# Side-chain chemistry of a minibinder against a VLRF1 domain protein

The site posed a mixed chemical problem: a binder had to cover small and aliphatic residues along a helix and neighboring strands while accommodating the carboxylates around them, which are costly to remove from water without a polar partner. The target was the Actinobacteria/chloroflexi VLRF1 release factor domain-containing protein from Micrococcales, and the starting design was a helical minibinder of 92 residues.

Target sequence: MTRCLEIAPERIGRWLDGFAERHDGARLTEEGAVVRAEGGDGAVAVGTSFPHDPLGVVLLRRGGYAVGLARDGRLTAHKCGTRYVQSRTAAGGWSQQRFARRRGNQADELVRAVSDHVLRLLPAGAGLRGMVVGGDRALVRDVLADPRLGHLVDLPRRELYDVPDPRLAVLQEAVRRGRAVWVDLDEPDTSG

Starting design: MPLSREERREAWRKFHRVGMEVAKEYGLPPESAFYAFIAYAQFQRGKSEEETRRFLRAFYERNRPYFEEKNRKGRIPNLFDVLAFAKEFERE

Structure prediction before any mutation:
């Protein structure tokens, strides 16, 4: 049976202790950011750390955005907001082409506004060591393509695929998830 | 003859206890379970309980500044750091 888990870095030792108890002891090996645990019964856990601090977080969907700076797992600065891409115009009468152009312009404005927040909160001088990004891939890509954000492009990065519309709680959860040890767990079947 | 399942469980429990007792001697928190794994690795290399205790104490002393800083800041030692230190120490 195979599972993917997210274990707090402060709890990974205790989690591995439980793994070893369940699997008749365990041998640990380490390579950089990766630990591999081999249980006596053939179970395998592979944990990948993301220890980069300070950590930048950018979450962006059409319904909202959140940008944050975290140190030691705590947000020390953030900005959340809502900017809707869709028109607030009255129903009826619009051609599809005019509606599409207006939606495109709203997306460009959203991207520019979020890029401005990212530059303000995650400047080159902040000493960021890693990034967590999430939400709409195309919008996030467009934000990070801003030439003023070149200092973020080569940082180690984690992506969170299915985040809700961003607000402060979602941003705090992204910090927790992004700094977790991500564990791929493969346990022997219990049949037999 | 390979160890039976029960023998593996007994060895794990024994060397887990050894590792955690040494960790406690140095004031390391229980979340620092990595000492149990280092102890178990010594068992797998054929070391006695007493040899394992000596190894763990020497390992702590080699890395004392790291562990003392973690204690001073109230922080749990990072598992990945400790495993890397143990790998280097075992080569010596």

All structures and outcomes below were computed, and they remain predictions untested by experiment. Each candidate was made from, and compared with, the running best, which was initially the starting design. Substitutions always refer to the binder.

## 1. R5Y, R13K and R75Q

With R5Y, R13K and R75Q made together, recognition of the target was predicted to deteriorate. In binder helix 1, Tyr5 still lay against target Asp24 but lacked the arginine's salt bridge, and Lys13 gave up a marginal contact with target Glu21. Binder loop residue Gln75 lost the salt bridge to target Asp72. Reduced charge pairing was a plausible cause, and the starting design was retained.

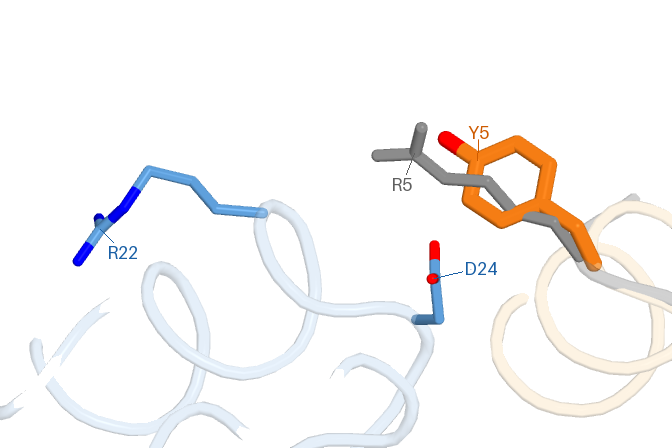
R5Y beside target Arg22 and Asp24, with the old side chain in gray, the new one in orange and target residues in blue. In every panel, a dashed line is a polar contact in that particular model; the text follows the consensus of the predictions, so the two can differ.

## 2. A33K

Grafting A33K onto the running best improved its predicted grip on the target. The binder's loop alanine had rested against target Gly13 and Asp17. Lysine kept that packing and added a salt bridge to Asp17, which apparently outweighed the loss of the bridge between binder Glu31 and target Arg14. A33K was carried forward.

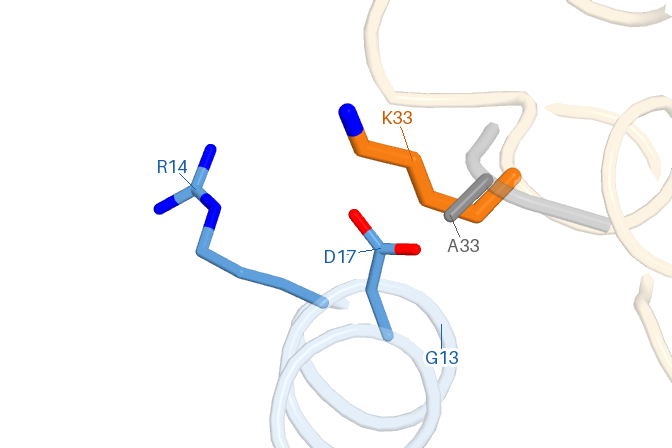
A33K with target Gly13, Arg14 and Asp17.

## 3. F37V

F37V was expected to weaken binding greatly. Phe37, in binder helix 2, had spanned target Leu16, Asp17, Ala20 and Leu28, of which valine reached only Leu28. Binder Lys33 also lost its salt bridge to target Asp17. The large ring probably filled the space between the target's helix and strand as a short, branched side chain could not. Phenylalanine was kept.

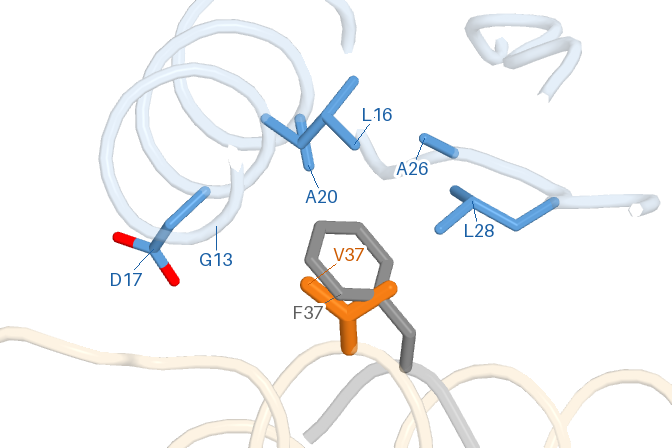
F37V with target Leu16, Asp17, Ala20 and Leu28.

## 4. F80W

According to the structural model, F80W left binding essentially unaffected. Phe80, in binder helix 4, had occupied a largely nonpolar patch formed by target Ala33, Val34, Val35, Ser49 and Val181. Tryptophan also reached target Ile12 and Thr48 and hydrogen-bonded to the backbone of target Ala33, but binder Leu79 lost its own contact with Ile12. The patch seemed to accommodate the larger ring without net benefit, and the running best stood.

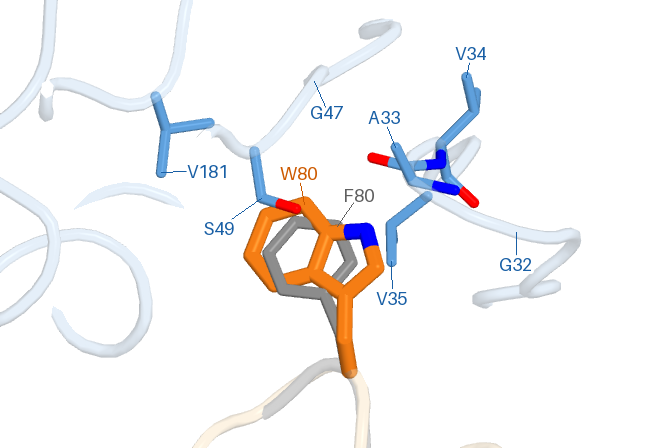
F80W with target Ala33, Val34, Val35, Ser49 and Val181.

## 5. H16I, L79I and L83A

When the binder took on H16I, L79I and L83A, its modelled engagement was severely impaired. Ile16, in binder helix 1, could not make the histidine's hydrogen bond to target Asp17, and binder Lys33 lost its bridge to that carboxylate. In binder helix 4, Ala83 fell short of target Leu28 and Val35, although Ile79 newly reached target Leu16 and Leu28. Lost polar partners and lost packing could each have contributed, and none of the substitutions was kept.

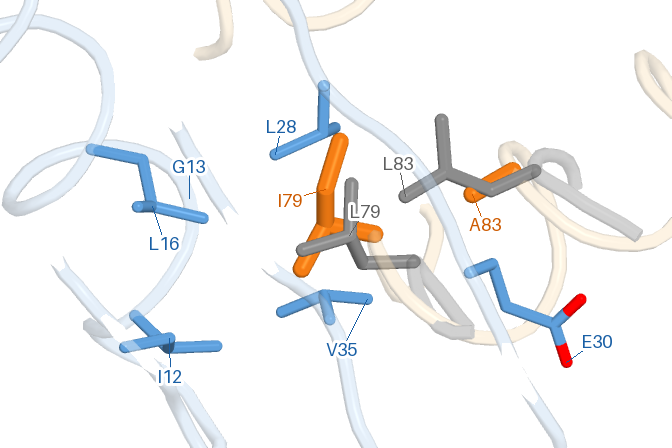
L83A and L79I with target Ile12, Leu16, Leu28, Glu30 and Val35.

## 6. F15Y, K87R and R91A

Placed in the running best, F15Y, K87R and R91A appeared favorable to predicted binding. In binder helix 4, Arg87 preserved the salt bridge to target Glu30 but dropped the lysine's hydrogen bond to that residue's backbone. Binder positions 15 (helix 1) and 91 (helix 4) had no persistent target contact before or after. The contacts did not explain the gain, and all three substitutions were carried forward alongside A33K.

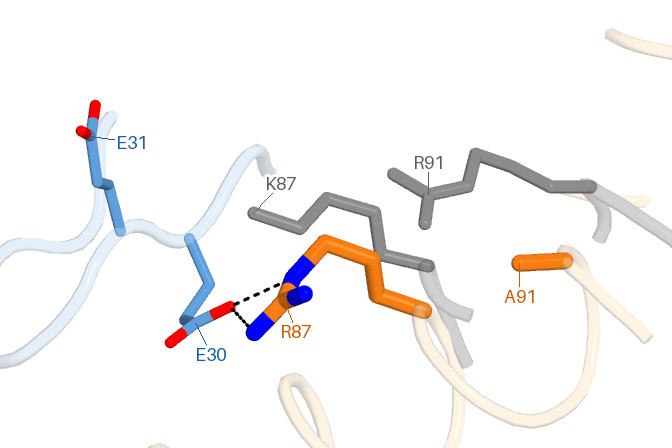
K87R and R91A with target Glu30 and Glu31.

## 7. R8W, E31Y and Y40P

With R8W, E31Y and Y40P in place, recognition was predicted to deteriorate sharply. Arg8, in binder helix 1, had formed a salt bridge with target Asp24 and a hydrogen bond to the backbone of target Gly40; tryptophan leaned on target Arg27 instead. Binder Pro40 lost the tyrosine's contacts with target Gly25 and Ala26 and, lacking an amide hydrogen, may have distorted helix 2. Binder loop position 31 only grazed target Arg14 in either form. The candidate was discarded.

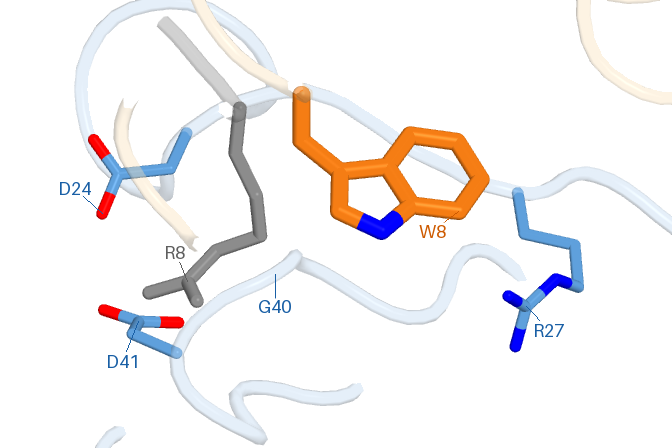
R8W with target Asp24, Arg27, Gly40 and Asp41.

## 8. R8E, I76F and R87Q

Grafting R8E, I76F and R87Q onto the running best greatly loosened its computed grip. Binder Glu8 paired with target Arg27 in place of Asp24, while binder Gln87 exchanged the salt bridge to target Glu30 for a backbone hydrogen bond. Binder loop position 76 remained at the fringe of target Glu10. Removing positive charge opposite an acidic surface probably contributed, and the set was not retained.

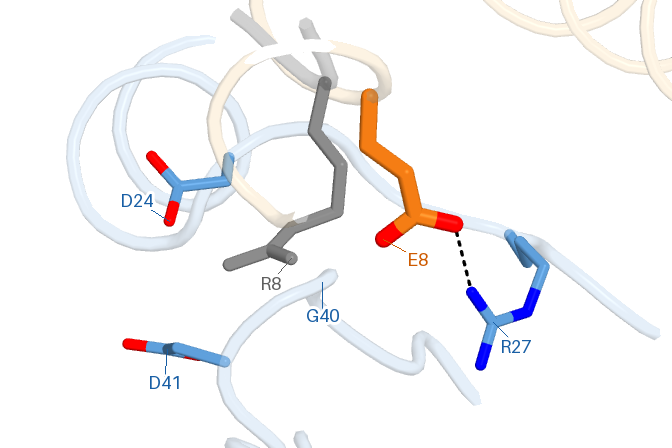
R8E with target Asp24, Arg27, Gly40 and Asp41.

## 9. W12R

W12R was expected to weaken binding. Trp12, in binder helix 1, had covered target Ala20 and Gly25 and hydrogen-bonded to target Glu21. Arginine kept the packing and formed a salt bridge with Glu21, but binder Arg5 lost its bridge to target Asp24, and binder Arg8 its hydrogen bond to target Gly40. Another flexible cation may have unsettled this arginine-rich face, so Trp12 stayed.

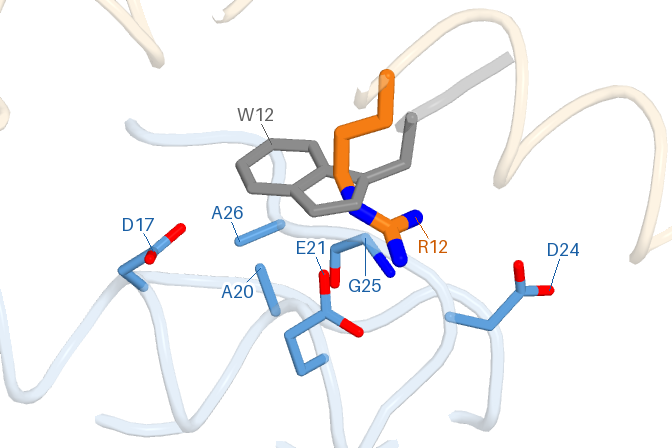
W12R with target Ala20, Glu21, Asp24 and Gly25.

## 10. F80Q, L83Y and A84Y

According to the structural model, F80Q, L83Y and A84Y greatly decreased binding. The candidate could not be placed reliably on the target, so its contacts were unknown. Previously, binder Phe80 had covered the nonpolar patch, binder Leu83 had met target Leu28, Glu30 and Val35, and binder Ala84 had just brushed Glu30. A polar amide and two bulky rings may have spoiled the fit of helix 4. The running best was unchanged.

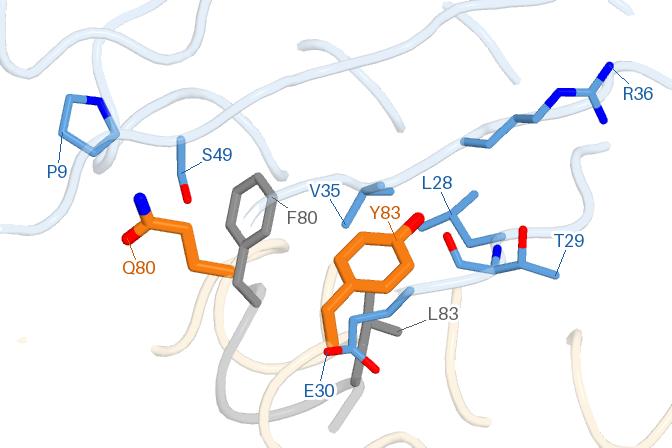
F80Q and L83Y, laid onto the earlier design's pose, with target Leu28, Glu30, Val35 and Ser49.

## 11. R8I, S32T and F80Y

When the binder took on R8I, S32T and F80Y, its predicted engagement was strongly impaired. Binder Ile8 still touched target Asp24 but made none of the arginine's polar interactions, and binder loop residue Thr32 lost faint contacts with target Gly13 and Arg14. Binder Tyr80 retained the ring's packing and added a hydrogen bond to the backbone of target Gly47. The missing arginine was a plausible cause, though a cost of burying the hydroxyl could not be excluded. The candidate was set aside.

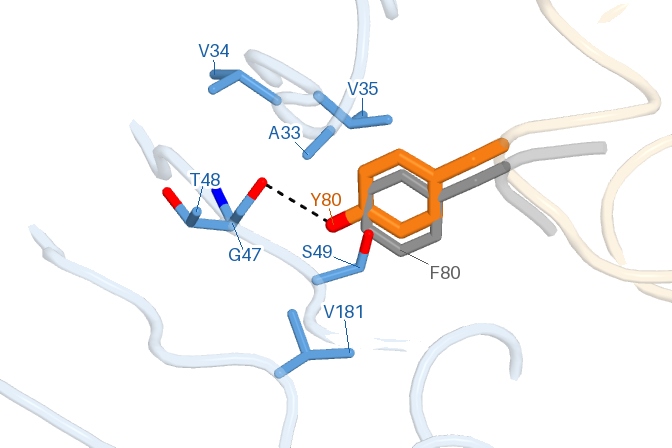
F80Y with target Ala33, Val35, Gly47, Ser49 and Val181.

## 12. R5Y, R75H and F80H

Introduced into the running best, R5Y, R75H and F80H seemed highly unfavorable to modelled binding. None of the new side chains held on to the target, which removed their predecessors' salt bridges to target Asp24 and Asp72 and vacated the nonpolar patch. The binder shifted position, and its Arg8 also lost its bridge to target Asp24. The effect could not be assigned to one substitution, and none was kept.

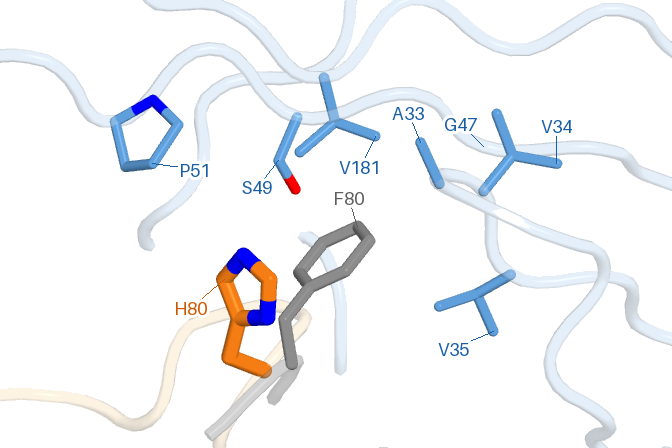
F80H with target Ala33, Val34, Val35, Ser49 and Val181.

## 13. F80W

With F80W made in the running best that now included F15Y, K87R and R91A, recognition was predicted to continue about unaltered. The indole again added contact with target Ile12 and a hydrogen bond to the backbone of target Ala33. Binder Leu79 gained target Leu28, while binder Arg9 lost its salt bridge to target Asp24. Gains and losses apparently balanced, and Phe80 remained.

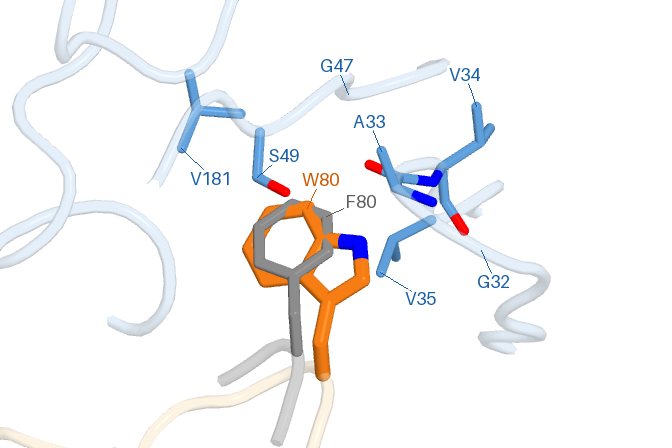
F80W among target Ala33, Val34, Val35, Gly47, Ser49 and Val181.

## 14. H16Y

Grafting H16Y onto the running best greatly loosened its predicted grip. Like histidine, tyrosine hydrogen-bonded to target Asp17, and it also pressed against that residue, while binder Phe37 lost contact with it. The longer side chain may have crowded this spot, but such modest changes did not account for so large an effect. Histidine was retained.

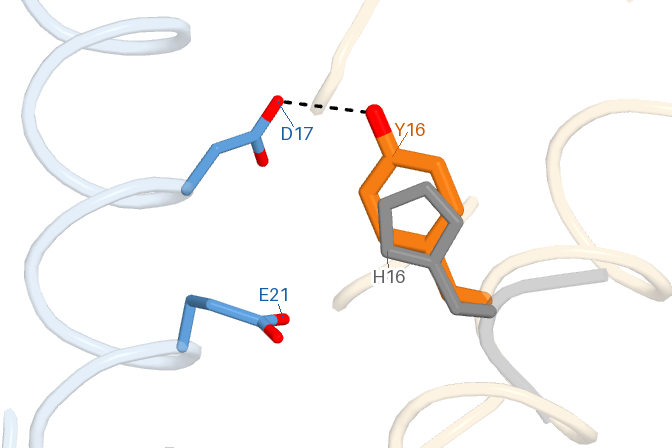
H16Y with target Asp17 and Glu21.

## 15. S32V, Q44S and L83H

S32V, Q44S and L83H were expected to weaken binding severely. No dependable bound arrangement emerged, leaving only the earlier contacts to interpret. Binder Ser32 had skimmed target Gly13 and Arg14, and Gln44, in binder helix 2, had lain against target Arg27. A polar imidazole in place of binder Leu83 probably suited target Leu28 and Val35 poorly, although this was not tested alone. The candidate was dropped.

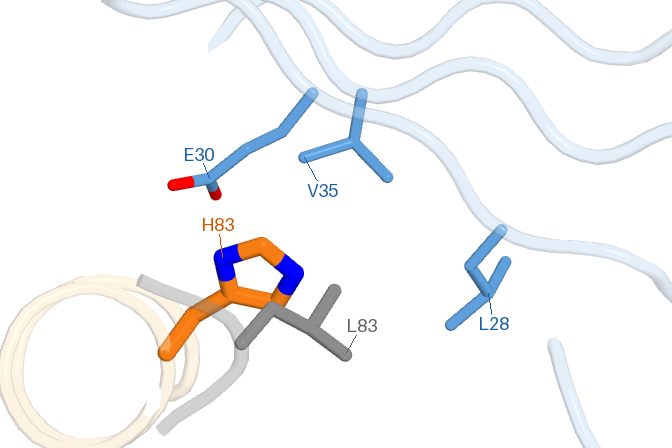
L83H with target Leu28, Glu30 and Val35.

## 16. W12G

According to the structural model, W12G greatly decreased binding. Glycine gave up the indole's contacts with target Ala20, Glu21 and Gly25, and binder Arg8 lost its hold on target Gly40. Glycine may also have destabilized helix 1. Together with the milder loss from W12R, this suggested that covering the target here mattered and that a rigid ring did it better. Trp12 was kept.

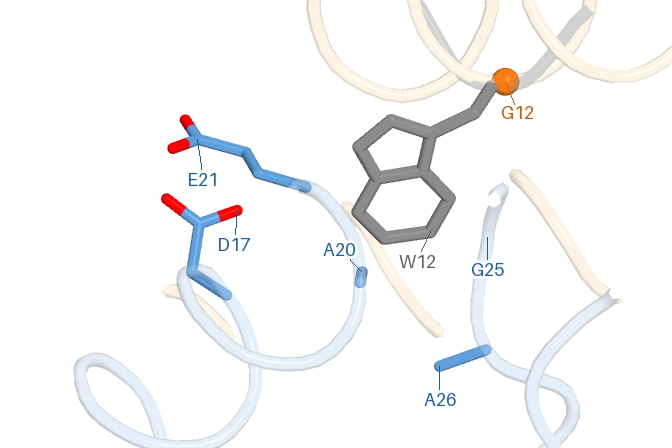
W12G with target Ala20, Glu21 and Gly25.

## Final design and preferences of the site

The best design overall was candidate 6, which carried F15Y, A33K, K87R and R91A and was predicted to bind better than the starting design.

Final design: MPLSREERREAWRKYHRVGMEVAKEYGLPPESKFYAFIAYAQFQRGKSEEETRRFLRAFYERNRPYFEEKNRKGRIPNLFDVLAFAREFEAE

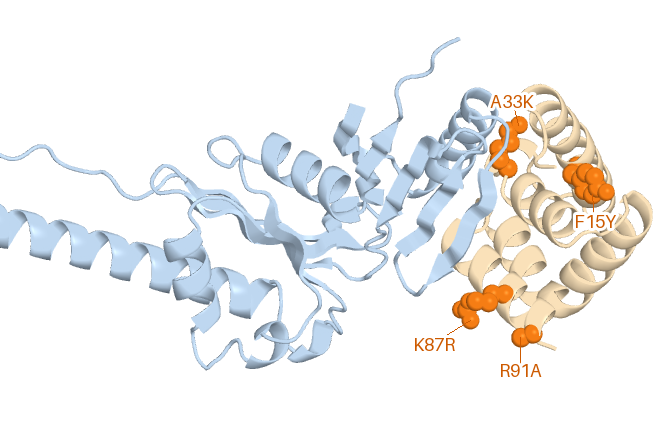
The final complex, with the target in pale blue, the binder in pale orange and the side chains that differ from the start as orange spheres.

The predictions favored a binder with large aromatic side chains over the target's small and aliphatic residues. Single substitutions supported tryptophan at binder position 12, phenylalanine at 37, and either phenylalanine or tryptophan at 80. Binder Tyr40 and Leu83 extended this surface, although the evidence for them came only from combined substitutions.

Around that core, the predictions favored partners for the target's carboxylates, most clearly binder His16 and Lys33 at target Asp17. Combined substitutions were also consistent with keeping cations at binder positions 5 and 8 (facing target Asp24), 75 (target Asp72) and 87 (target Glu30).

The predictions disfavored shrinking binder Trp12 or Phe37, and placing arginine at 12 or tyrosine at 16. Candidates that removed those cations, put glutamine or histidine at 80, replaced Leu83 or introduced proline at 40 also fared poorly. An added hydrogen bond or salt bridge was no guarantee of progress; the one substitution that improved predicted binding on its own added a complementary charge while preserving the packing already there.